The target is a DUF4258 domain-containing protein from Methylopumilus.

Target sequence: MEVLISHHAKVRMQQRAISEDMLESLLDFGQIRFNGQGTQILTFPKRVMKSLKKELNHKVFMKIERHLNLYAVMSSDGELITTGYRTKRLKGH

Starting antibody Fv, with heavy chain (HC) and light chain (LC) each numbered sequentially: VH: EVQLQQSGTVLARPGTSVKMSCKASGYNFAIRDIHWVKQRPGQGLEWIGSILPQSGETNYKQKFKGKAKLTAVTSASTAYMEVNSLTNEDSAVYYCTRGRLSKGLYYWGQGTLVTVSA VL: DIQMTQTTSSLSASLGDRVTIGCRASQDIGKKVNWYQQKPDGAVRLLIYYASNLASGVPSRFSGSGSGTHFSLTISNLEQEDIGTYFCHQRYNDVQTFGSGTKLEIK

Co-folded model of the target and the binder:
């Protein structure tokens, strides 16, 4: 089953101008953290961005860099609950 | 640089089982579904099923329920498919593949050839 | 299961031609159809997703159309590299299915 995007999350993506390509990048390359409620939070912490700068094509990296504050919340069953931008970066670890 | 590397060719006898592998790299393996597709010689593509590695949740096309078993080991970034009770009808190339959100099955492994003969 | 029917099993066409490959779904699936190309060596790539969107790196001479139950893939200005087999694929529900394929040959 592909990642299920809830209706709520689709509305948030439209409201916040989050493309599927950006969400795809976060899902593939983001750091996964558990938030203590059985959900997973994906973000681009500074350490991850340093690695991606070295590993990715320059154009791909620049697109991701414009969205450093992007986050996604996933259920343990693989559903995208919500996505958005935060005003303060979460600590990588 | 998402990559799916499949295990090598298998020569098998009727009535036995085969377990083939699909090693993934370049992405968060645990949270992305892996799909399996069968193609008999000279025939089309046939979807077998899918697995979400982190939960082990599977979906199968009805004809493959009980015939194919999908598993995954997240710590090894590897998905597996076991096909049991082999017959000549199971001689095929088996692909693993991974989709992108709304964009279909985008990344494909190179295929594993299974030949069943007495 | 949703059946995907490609009634044409093979096509023969000349370089520069426009060819259209059809696909019919057994129920209304909106635009949740993808098209794949399989080269003679067996390599498979996504061409079209969501009925009409080009996948990355696919030449613009490929196009897709349709909605509901009838879908088509069109190749304009046919080139030698377009030899292969073309499959439609539905992703409407959890159980996915492919059409039987249409083999394209250049005469």
């Amino acid at each position: 089953m592909e990642v299920l995007i809830s209706h709520h999350a689709k509305v948030r993506m439209q409201q916040r101008a989050i493309s599927e390509d950006m969400l795809e990048s976060l899902l593939d390359f983001g750091q996964i953290r558990f938030n203590g409620q059985g959900t997973q939070i994906l973000t681009f912490p500074k350490r991850v961005m340093k690695s991606l700068k070295k590993e990715l094509n320059h154009k791909v990296f620049m697109k991701i860099e414009r969205h450093l504050n992007l986050y996604a919340v996933m259920s343990s069953d693989g559903e995208l609950i919500t996505t958005g931008y935060r005003t303060k970066r979460l600590k990588g670890h | 640089e998402v990559q799916l590397q499949q295990s090598g060719t298998v020569l098998a006898r009727p009535g036995t089982s085969v377990k083939m592998s699909c090693k993934a790299s370049g992405y968060n393996f645990a949270i992305r579904d892996i799909h399996w597709v069968k193609q008999r010689p000279g025939q089309g593509l046939e979807w077998i099923g899918s697995i979400l590695p982190q939960s082990g949740e599977t979906n199968y096309k009805q004809k493959f329920k009980g015939k194919a078993k999908l598993t995954a080991v997240t710590s090894a970034s590897t998905a597996y498919m076991e096909v049991n009770s082999l017959t000549n009808e199971d001689s095929a190339v088996y692909y693993c593949t991974r989709g992108r959100l709304s964009k279909g099955l985008y990344y494909w492994g190179q295929g594993t050839l299974v030949t069943v003969s007495a | 299961d949703i059946q995907m029917t490609q009634t044409t099993s093979s096509l023969s066409a000349s370089l520069g031609d426009r060819v259209t490959i059809g696909c019919r779904a057994s129920q209304d699936i909106g635009k949740k159809v993808n098209w794949y190309q399989q080269k003679p060596d067996g390599a498979v790539r996504l061409l079209i997703y969501y009925a009409s969107n080009l996948a990355s790196g696919v030449p613009s001479r490929f196009s897709g159309s349709g909605s509901g139950t009838h879908f088509s893939l069109t190749i304009s200005n046919l080139e030698q590299e377009d030899i292969g087999t073309y499959f439609c694929h539905q992703r409407y529900n959890d159980v996915q299915t492919f059409g039987s394929g249409t083999k394209l040959e250049i005469k």

Every structure and binding effect described here is a computed prediction, not a measurement.

## Candidate 1

What happens when HC glycine 99, in CDR-H3, is mutated to alanine?

Result: The candidate ranks higher and becomes the working design. Gly99 only grazes target Glu2 and Glu24, whereas Ala99 packs against Glu2. The added methyl group probably fills a small gap, outweighing the loss of packing between HC Leu101 and target Glu20.

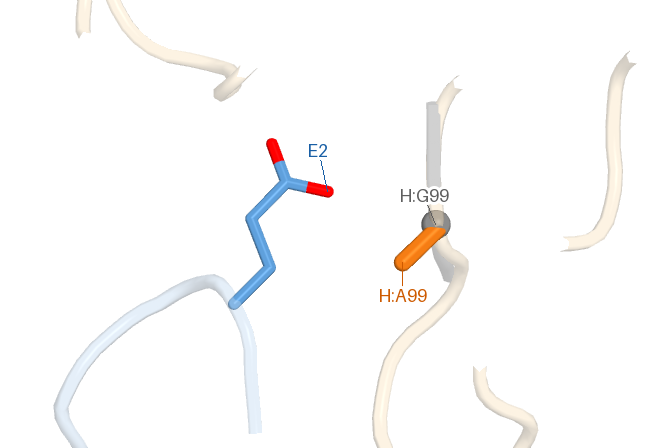
HC glycine 99 to alanine beside target Glu2, with the old residue gray, the new one orange and target residues blue. Each close-up shows one of several predicted models, with close polar atoms joined by dashes; a bond that most other predictions lack is treated as absent in the text.

## Candidate 2

How does HC glutamine 54 to histidine, in CDR-H2, compare?

Result: Predicted binding is weaker, so Gln54 stays. The glutamine hydrogen-bonds to the backbone of target Ser76, while histidine only brushes Ser76 and Gln40. A flexible amide seems to reach partners that the stiffer ring cannot.

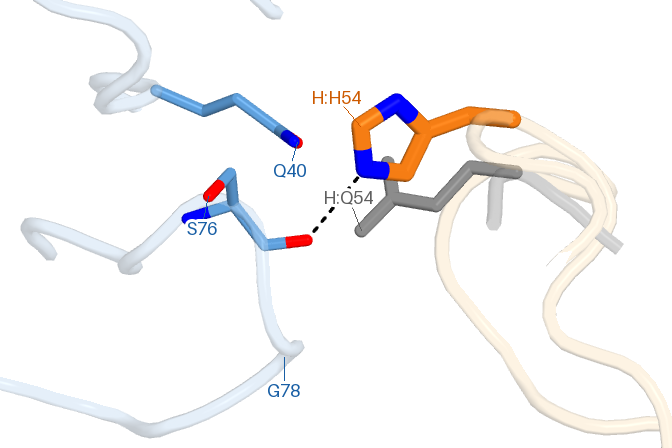
HC glutamine 54 to histidine, with target Gln40, Ser76 and Gly78.

## Candidate 3

What does HC isoleucine 31 to proline do in CDR-H1?

Result: It ranks lower and is dropped. Ile31 packs against target Leu27 and Ile32, but proline keeps only the Ile32 contact. HC Glu57 also comes close to target Asp77, pairing like charges. Reduced hydrophobic packing and repulsion may both contribute.

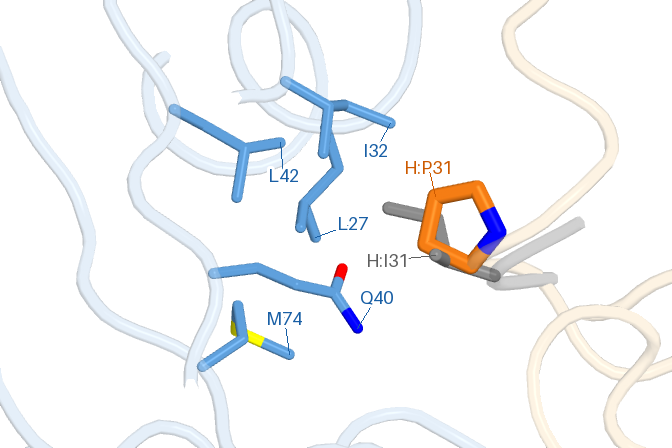
HC isoleucine 31 to proline, near target Leu27 and Ile32.

## Candidate 4

What follows from HC leucine 52 to aspartate, in CDR-H2?

Result: Predicted binding is far weaker, and Leu52 is retained. The leucine lightly touches target Asp77, while the mutant has no reliable bound position. Placing one carboxylate beside another is a plausible cause.

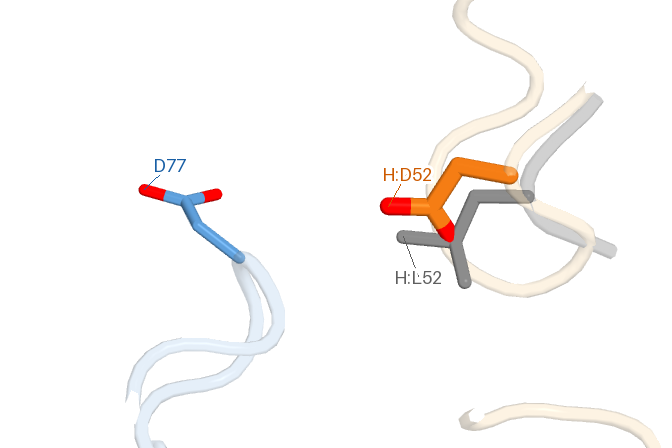
HC leucine 52 to aspartate, laid onto the earlier pose beside target Asp77.

## Candidate 5

How do HC asparagine 28 to valine and HC arginine 32 to histidine fare together in CDR-H1?

Result: The pair ranks far lower and is set aside. Asn28 hydrogen-bonds to the backbone of target Leu27, Asp28 and Gly30, and packs on Asp28 and Ile32. Arg32 forms salt bridges with target Glu24 and Asp28. The mutant's placement is uncertain. Valine has no amide and histidine is short and mostly uncharged, so either could be responsible.

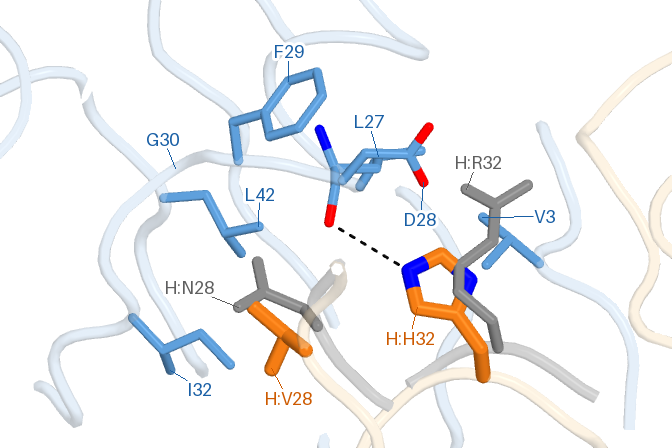
HC asparagine 28 to valine and arginine 32 to histidine, around target Leu27, Asp28, Gly30 and Ile32.

## Candidate 6

What about HC asparagine 28 to arginine on its own?

Result: Predicted binding is much weaker, so Asn28 remains. No dependable complex emerges. Arginine can donate hydrogen bonds and complements acidic surfaces, but this site appears to need a compact amide fitted against the target backbone at Leu27 and Gly30.

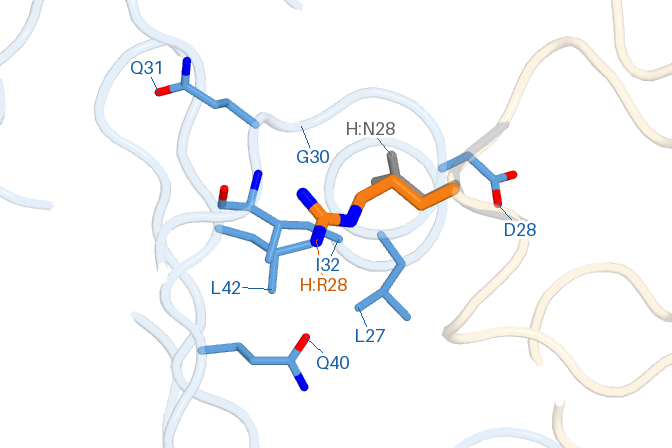
HC asparagine 28 to arginine, laid onto the earlier pose near target Leu27, Asp28 and Gly30.

## Candidate 7

What is the effect of HC arginine 32 to glycine with HC arginine 100 to lysine, in CDR-H1 and CDR-H3?

Result: This candidate ranks far lower and is discarded. Arg32 forms salt bridges with target Glu24 and Asp28, and Arg100 with Asp21 and Glu24. The mutant cannot be placed with confidence. Glycine removes a charge outright, while lysine keeps one but lacks arginine's broad hydrogen-bonding group. Their separate costs are unknown.

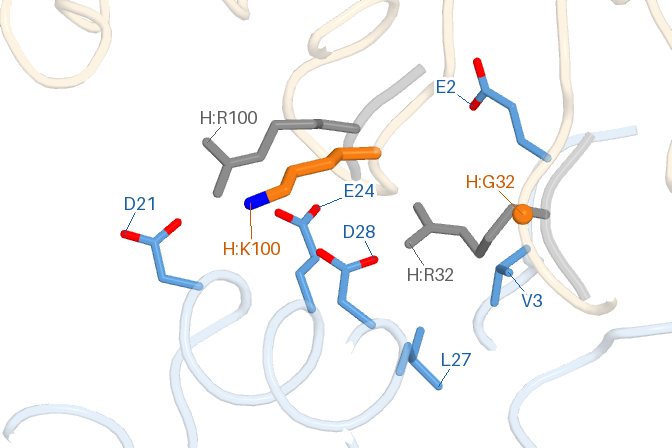
HC arginine 32 to glycine and arginine 100 to lysine, with target Asp21, Glu24 and Asp28.

## Candidate 8

In CDR-L3, what comes of LC asparagine 93 to serine, valine 95 to proline and glutamine 96 to leucine?

Result: Predicted binding is far weaker, and the working design stands. None of these positions touches the target consistently before or after, and HC Gln54 even gains a hydrogen bond to target Gln40. The contacts do not explain the drop.

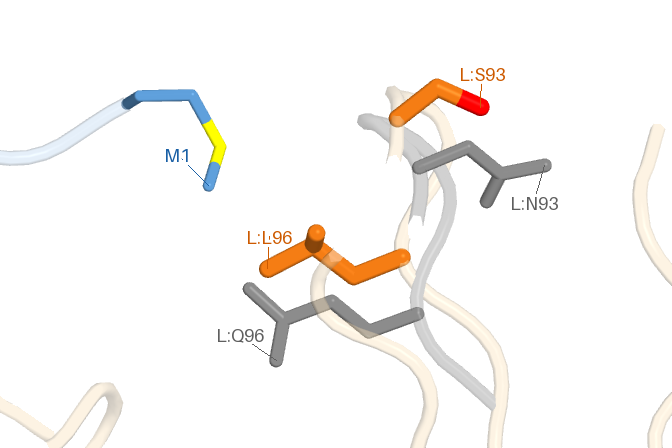
LC asparagine 93 to serine and glutamine 96 to leucine, with target Met1.

## Candidate 9

How does HC alanine 99 to proline affect CDR-H3?

Result: The ranking is about the same, and Ala99 stays. Both residues pack on target Glu2, suggesting that either small nonpolar side chain serves. HC Gln54 gains a hydrogen bond to target Gln40, with no evident net benefit.

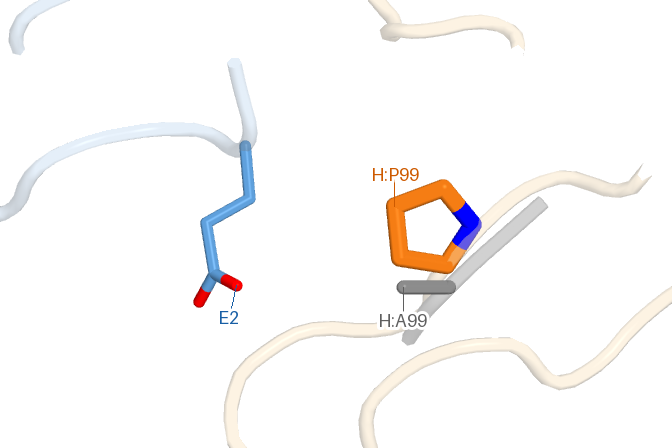
HC alanine 99 to proline beside target Glu2.

## Candidate 10

What happens with HC glutamine 54 to leucine and HC serine 102 to isoleucine, in CDR-H2 and CDR-H3?

Result: The candidate ranks much lower and is not kept. Gln54 hydrogen-bonds to the target Ser76 backbone, and Ser102 to target Glu20. Neither hydrocarbon replacement can make such side-chain bonds, which may be why the mutant has no trustworthy pose.

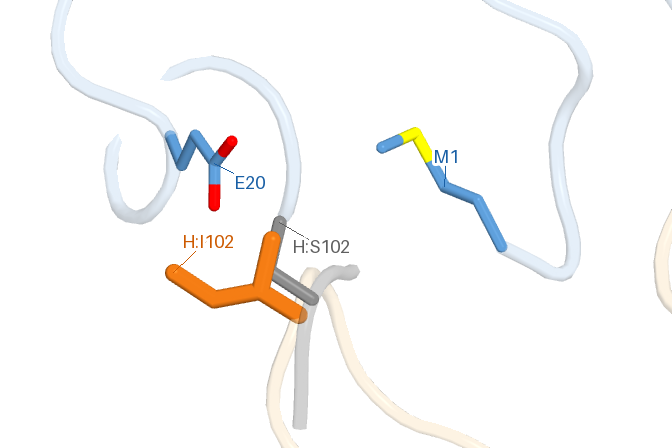
HC serine 102 to isoleucine, laid onto the earlier pose with target Met1 and Glu20.

## Candidate 11

How does HC glutamate 57 to lysine, in CDR-H2, combine with LC glutamine 96 to leucine, in CDR-L3?

Result: Predicted binding is stronger, and both mutations enter the working design. Leu96 lightly touches target Met1, where glutamine had no lasting contact. HC Gln54 switches its hydrogen bond from the target Ser76 backbone to Gln40. Position 57 has no steady contact either way, though reversing its charge may suit the acidic surface from a distance. Neither mutation can be credited alone, and Leu96 was also in the low-ranking candidate 8.

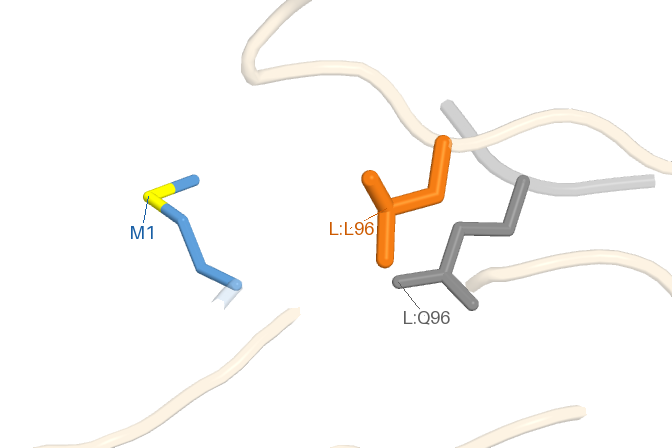
LC glutamine 96 to leucine beside target Met1.

## Candidate 12

What do HC alanine 30 to proline, in CDR-H1, and LC arginine 91 to tyrosine and valine 95 to proline, in CDR-L3, do together?

Result: Predicted binding is essentially unchanged, and none is adopted. Arg91's salt bridge with target Glu2 gives way to a glancing tyrosine contact, while HC Ser102 gains a backbone hydrogen bond to Glu2. Positions 30 and 95 still lack regular target contacts. The salt bridge seems dispensable in this combination.

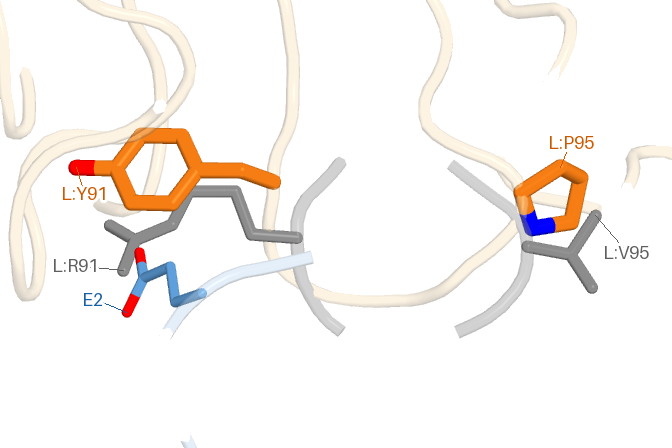
LC arginine 91 to tyrosine and valine 95 to proline, with target Glu2.

## Candidate 13

What follows from HC leucine 52 to alanine, HC leucine 101 to serine and LC arginine 91 to serine, in CDR-H2, CDR-H3 and CDR-L3?

Result: The set ranks far lower and is dropped. Leu101 packs against target Val3, Leu23, Glu24 and Leu27, but serine engages only Glu24, where it adds a hydrogen bond. Ala52 loses the packing on target Asp77, and Ser91 the salt bridge to Glu2.

Elsewhere, HC Arg32 and Asp33 pick up target Glu2, while HC His35, Arg100 and Gly104 lose bonds to target Met1, Glu24 and Glu2, respectively. Uncovering the hydrophobic patch under Leu101 is a likely cost, though it is not tested alone.

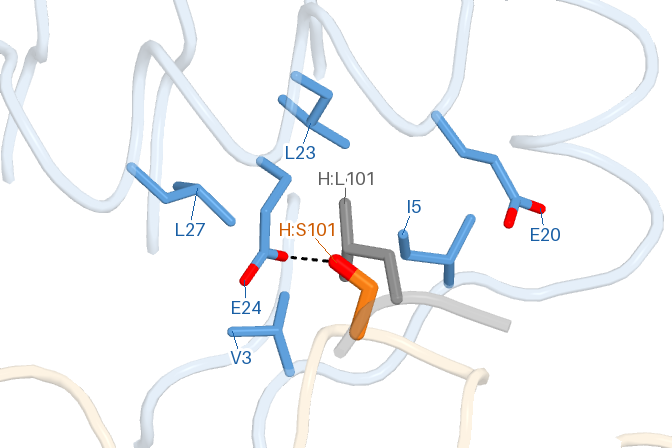
HC leucine 101 to serine among target Val3, Leu23, Glu24 and Leu27.

## Candidate 14

How do HC asparagine 28 to tyrosine and HC serine 102 to leucine fare, in CDR-H1 and CDR-H3?

Result: Predicted binding is far weaker, so both are rejected. The antibody shifts position. Tyr28 packs on target Val48 and Ser51 instead of bonding to the backbone around Leu27 and Gly30. Leu102 exchanges serine's bond to target Glu20 for packing on Leu27 and Met74. HC Ile31 loses target Leu27 and Ile32, and HC Arg32 loses Val3. The new hydrophobic contacts apparently cannot replace the original arrangement.

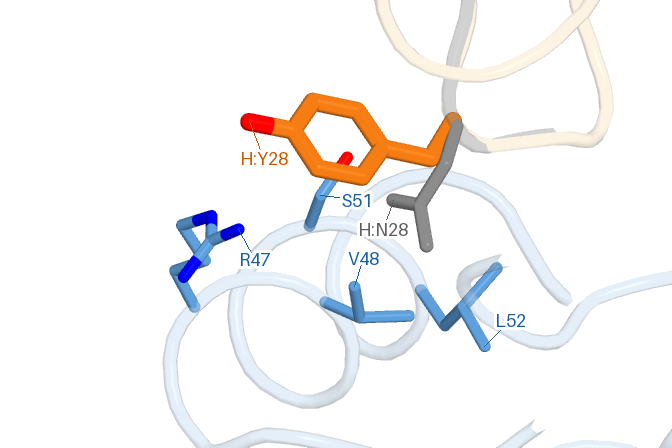
HC asparagine 28 to tyrosine near target Val48 and Ser51, with the old binder laid onto the new pose.

## Candidate 15

What is the effect of LC isoleucine 29 to valine, in CDR-L1, with LC asparagine 93 to serine, in CDR-L3?

Result: The candidate ranks about level with the working design, which is retained. Neither position engages the target steadily before or after, so these modest changes probably leave the interface intact.

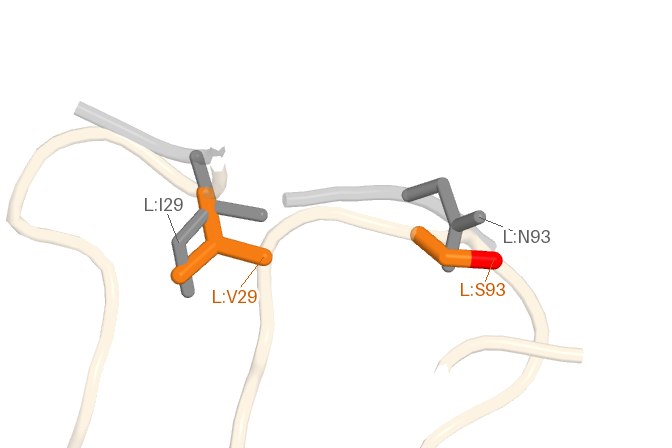
LC isoleucine 29 to valine and asparagine 93 to serine, with no target residue close enough to draw.

## Candidate 16

What comes of HC asparagine 28 to valine and aspartate 33 to glutamate, in CDR-H1, plus HC leucine 101 to asparagine, in CDR-H3?

Result: Predicted binding is much weaker, and nothing carries forward. The mutant has no reliable placement. Valine removes the amide that bonds to the target backbone, and asparagine puts a polar group where Leu101 covers target Val3, Leu23 and Leu27. Asp33 only skims target Met1 and Glu2, but a longer acid might repel Glu2. Any of these could contribute.

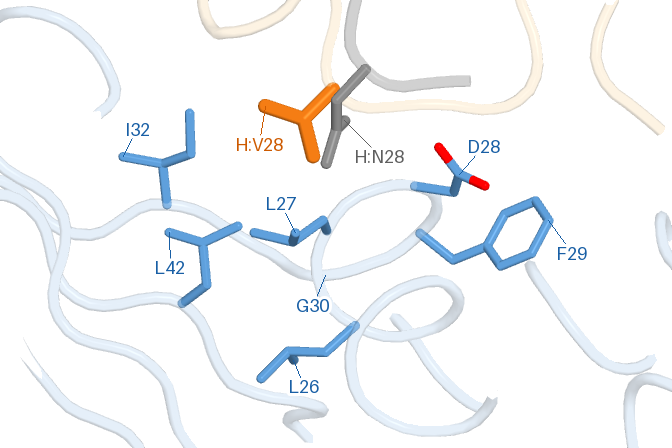
HC asparagine 28 to valine, near target Leu27, Asp28, Gly30 and Ile32.

## Candidate 17

What does LC valine 33 to phenylalanine do in CDR-L1?

Result: Predicted binding hardly changes, and Val33 stays. Neither side chain makes a consistent target contact, so the larger ring seems to add nothing to the interface.

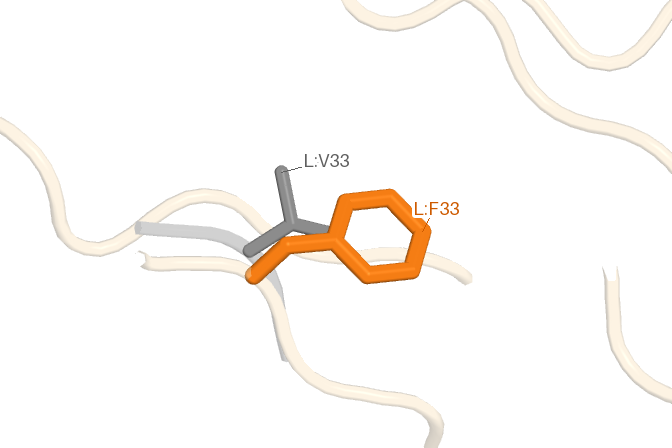
LC valine 33 to phenylalanine, with no target residue close enough to draw.

## Candidate 18

How does HC histidine 35 to valine, in CDR-H1, combine with LC arginine 91 to tyrosine and asparagine 93 to serine, in CDR-L3?

Result: The candidate ranks higher and becomes the working design. Val35 gives up histidine's hydrogen bond to the target Met1 backbone but still packs on Met1. Tyr91 loses the salt bridge to target Glu2, and position 93 remains without a steady contact. HC Arg32 gains packing on target Leu27, and HC Ser102 replaces HC Gly104 in making a backbone hydrogen bond to Glu2.

Both LC mutations appeared earlier in combinations that changed little, which hints that valine suits the nonpolar methionine. However, no candidate isolates it.

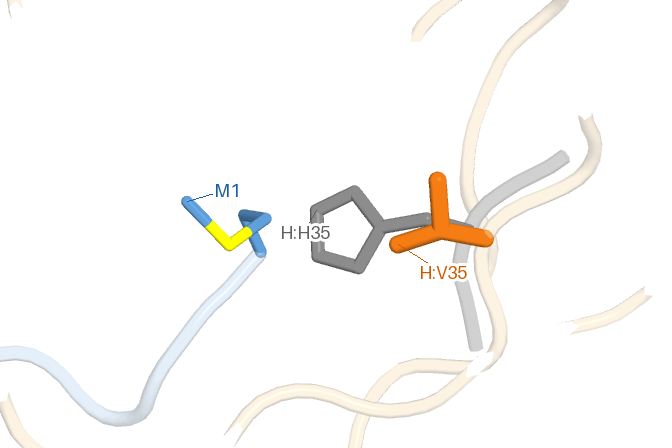
HC histidine 35 to valine beside target Met1.

## The final design

Candidate 18 is the best overall, ranking far higher than the start, with a confidently predicted interface. It carries HC Val35, Lys57 and Ala99, and LC Tyr91, Ser93 and Leu96.

Final sequence: VH: EVQLQQSGTVLARPGTSVKMSCKASGYNFAIRDIVWVKQRPGQGLEWIGSILPQSGKTNYKQKFKGKAKLTAVTSASTAYMEVNSLTNEDSAVYYCTRARLSKGLYYWGQGTLVTVSA VL: DIQMTQTTSSLSASLGDRVTIGCRASQDIGKKVNWYQQKPDGAVRLLIYYASNLASGVPSRFSGSGSGTHFSLTISNLEQEDIGTYFCHQYYSDVLTFGSGTKLEIK

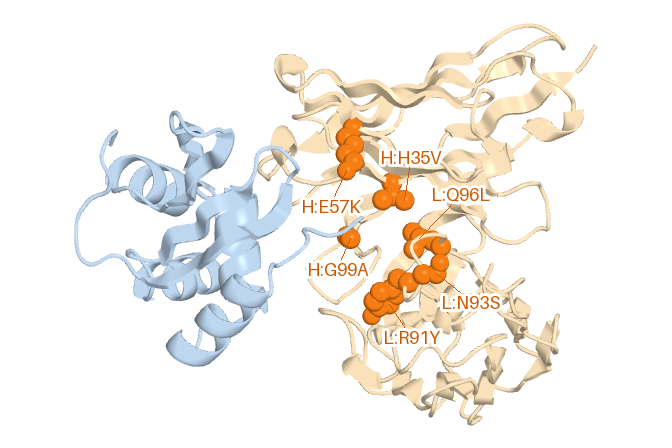
The final complex, with the target pale blue, the binder pale orange and side chains that differ from the start as orange spheres.

## What the target wants

The predictions favor an interface led by the heavy chain, with positive charge along the target's acidic helix. HC Arg32 and Arg98 pair with target Glu24 and Asp28, and HC Arg100 and Lys103 with Asp21. Beside them, they favor sizeable aliphatic side chains: HC Leu101 over target Val3, Ile5, Leu23 and Leu27, and HC Ile31 against Leu27 and Ile32.

The favored polar contacts use uncharged side chains: HC Asn28 at the target backbone, HC Gln54 at target Gln40, and HC Ser102 at target Glu20. At the target's N-terminus, alanine or proline at HC 99 fits against Glu2, while HC Val35 and LC Leu96 give Met1 nonpolar neighbors.

The predictions argue against replacing HC Asn28 or Gln54, shortening HC Ile31, or placing an acid at HC 52 beside target Asp77. They also disfavor removing HC Arg32, making HC 101 polar or making HC 102 bulky and hydrophobic, although those changes are only tested alongside others.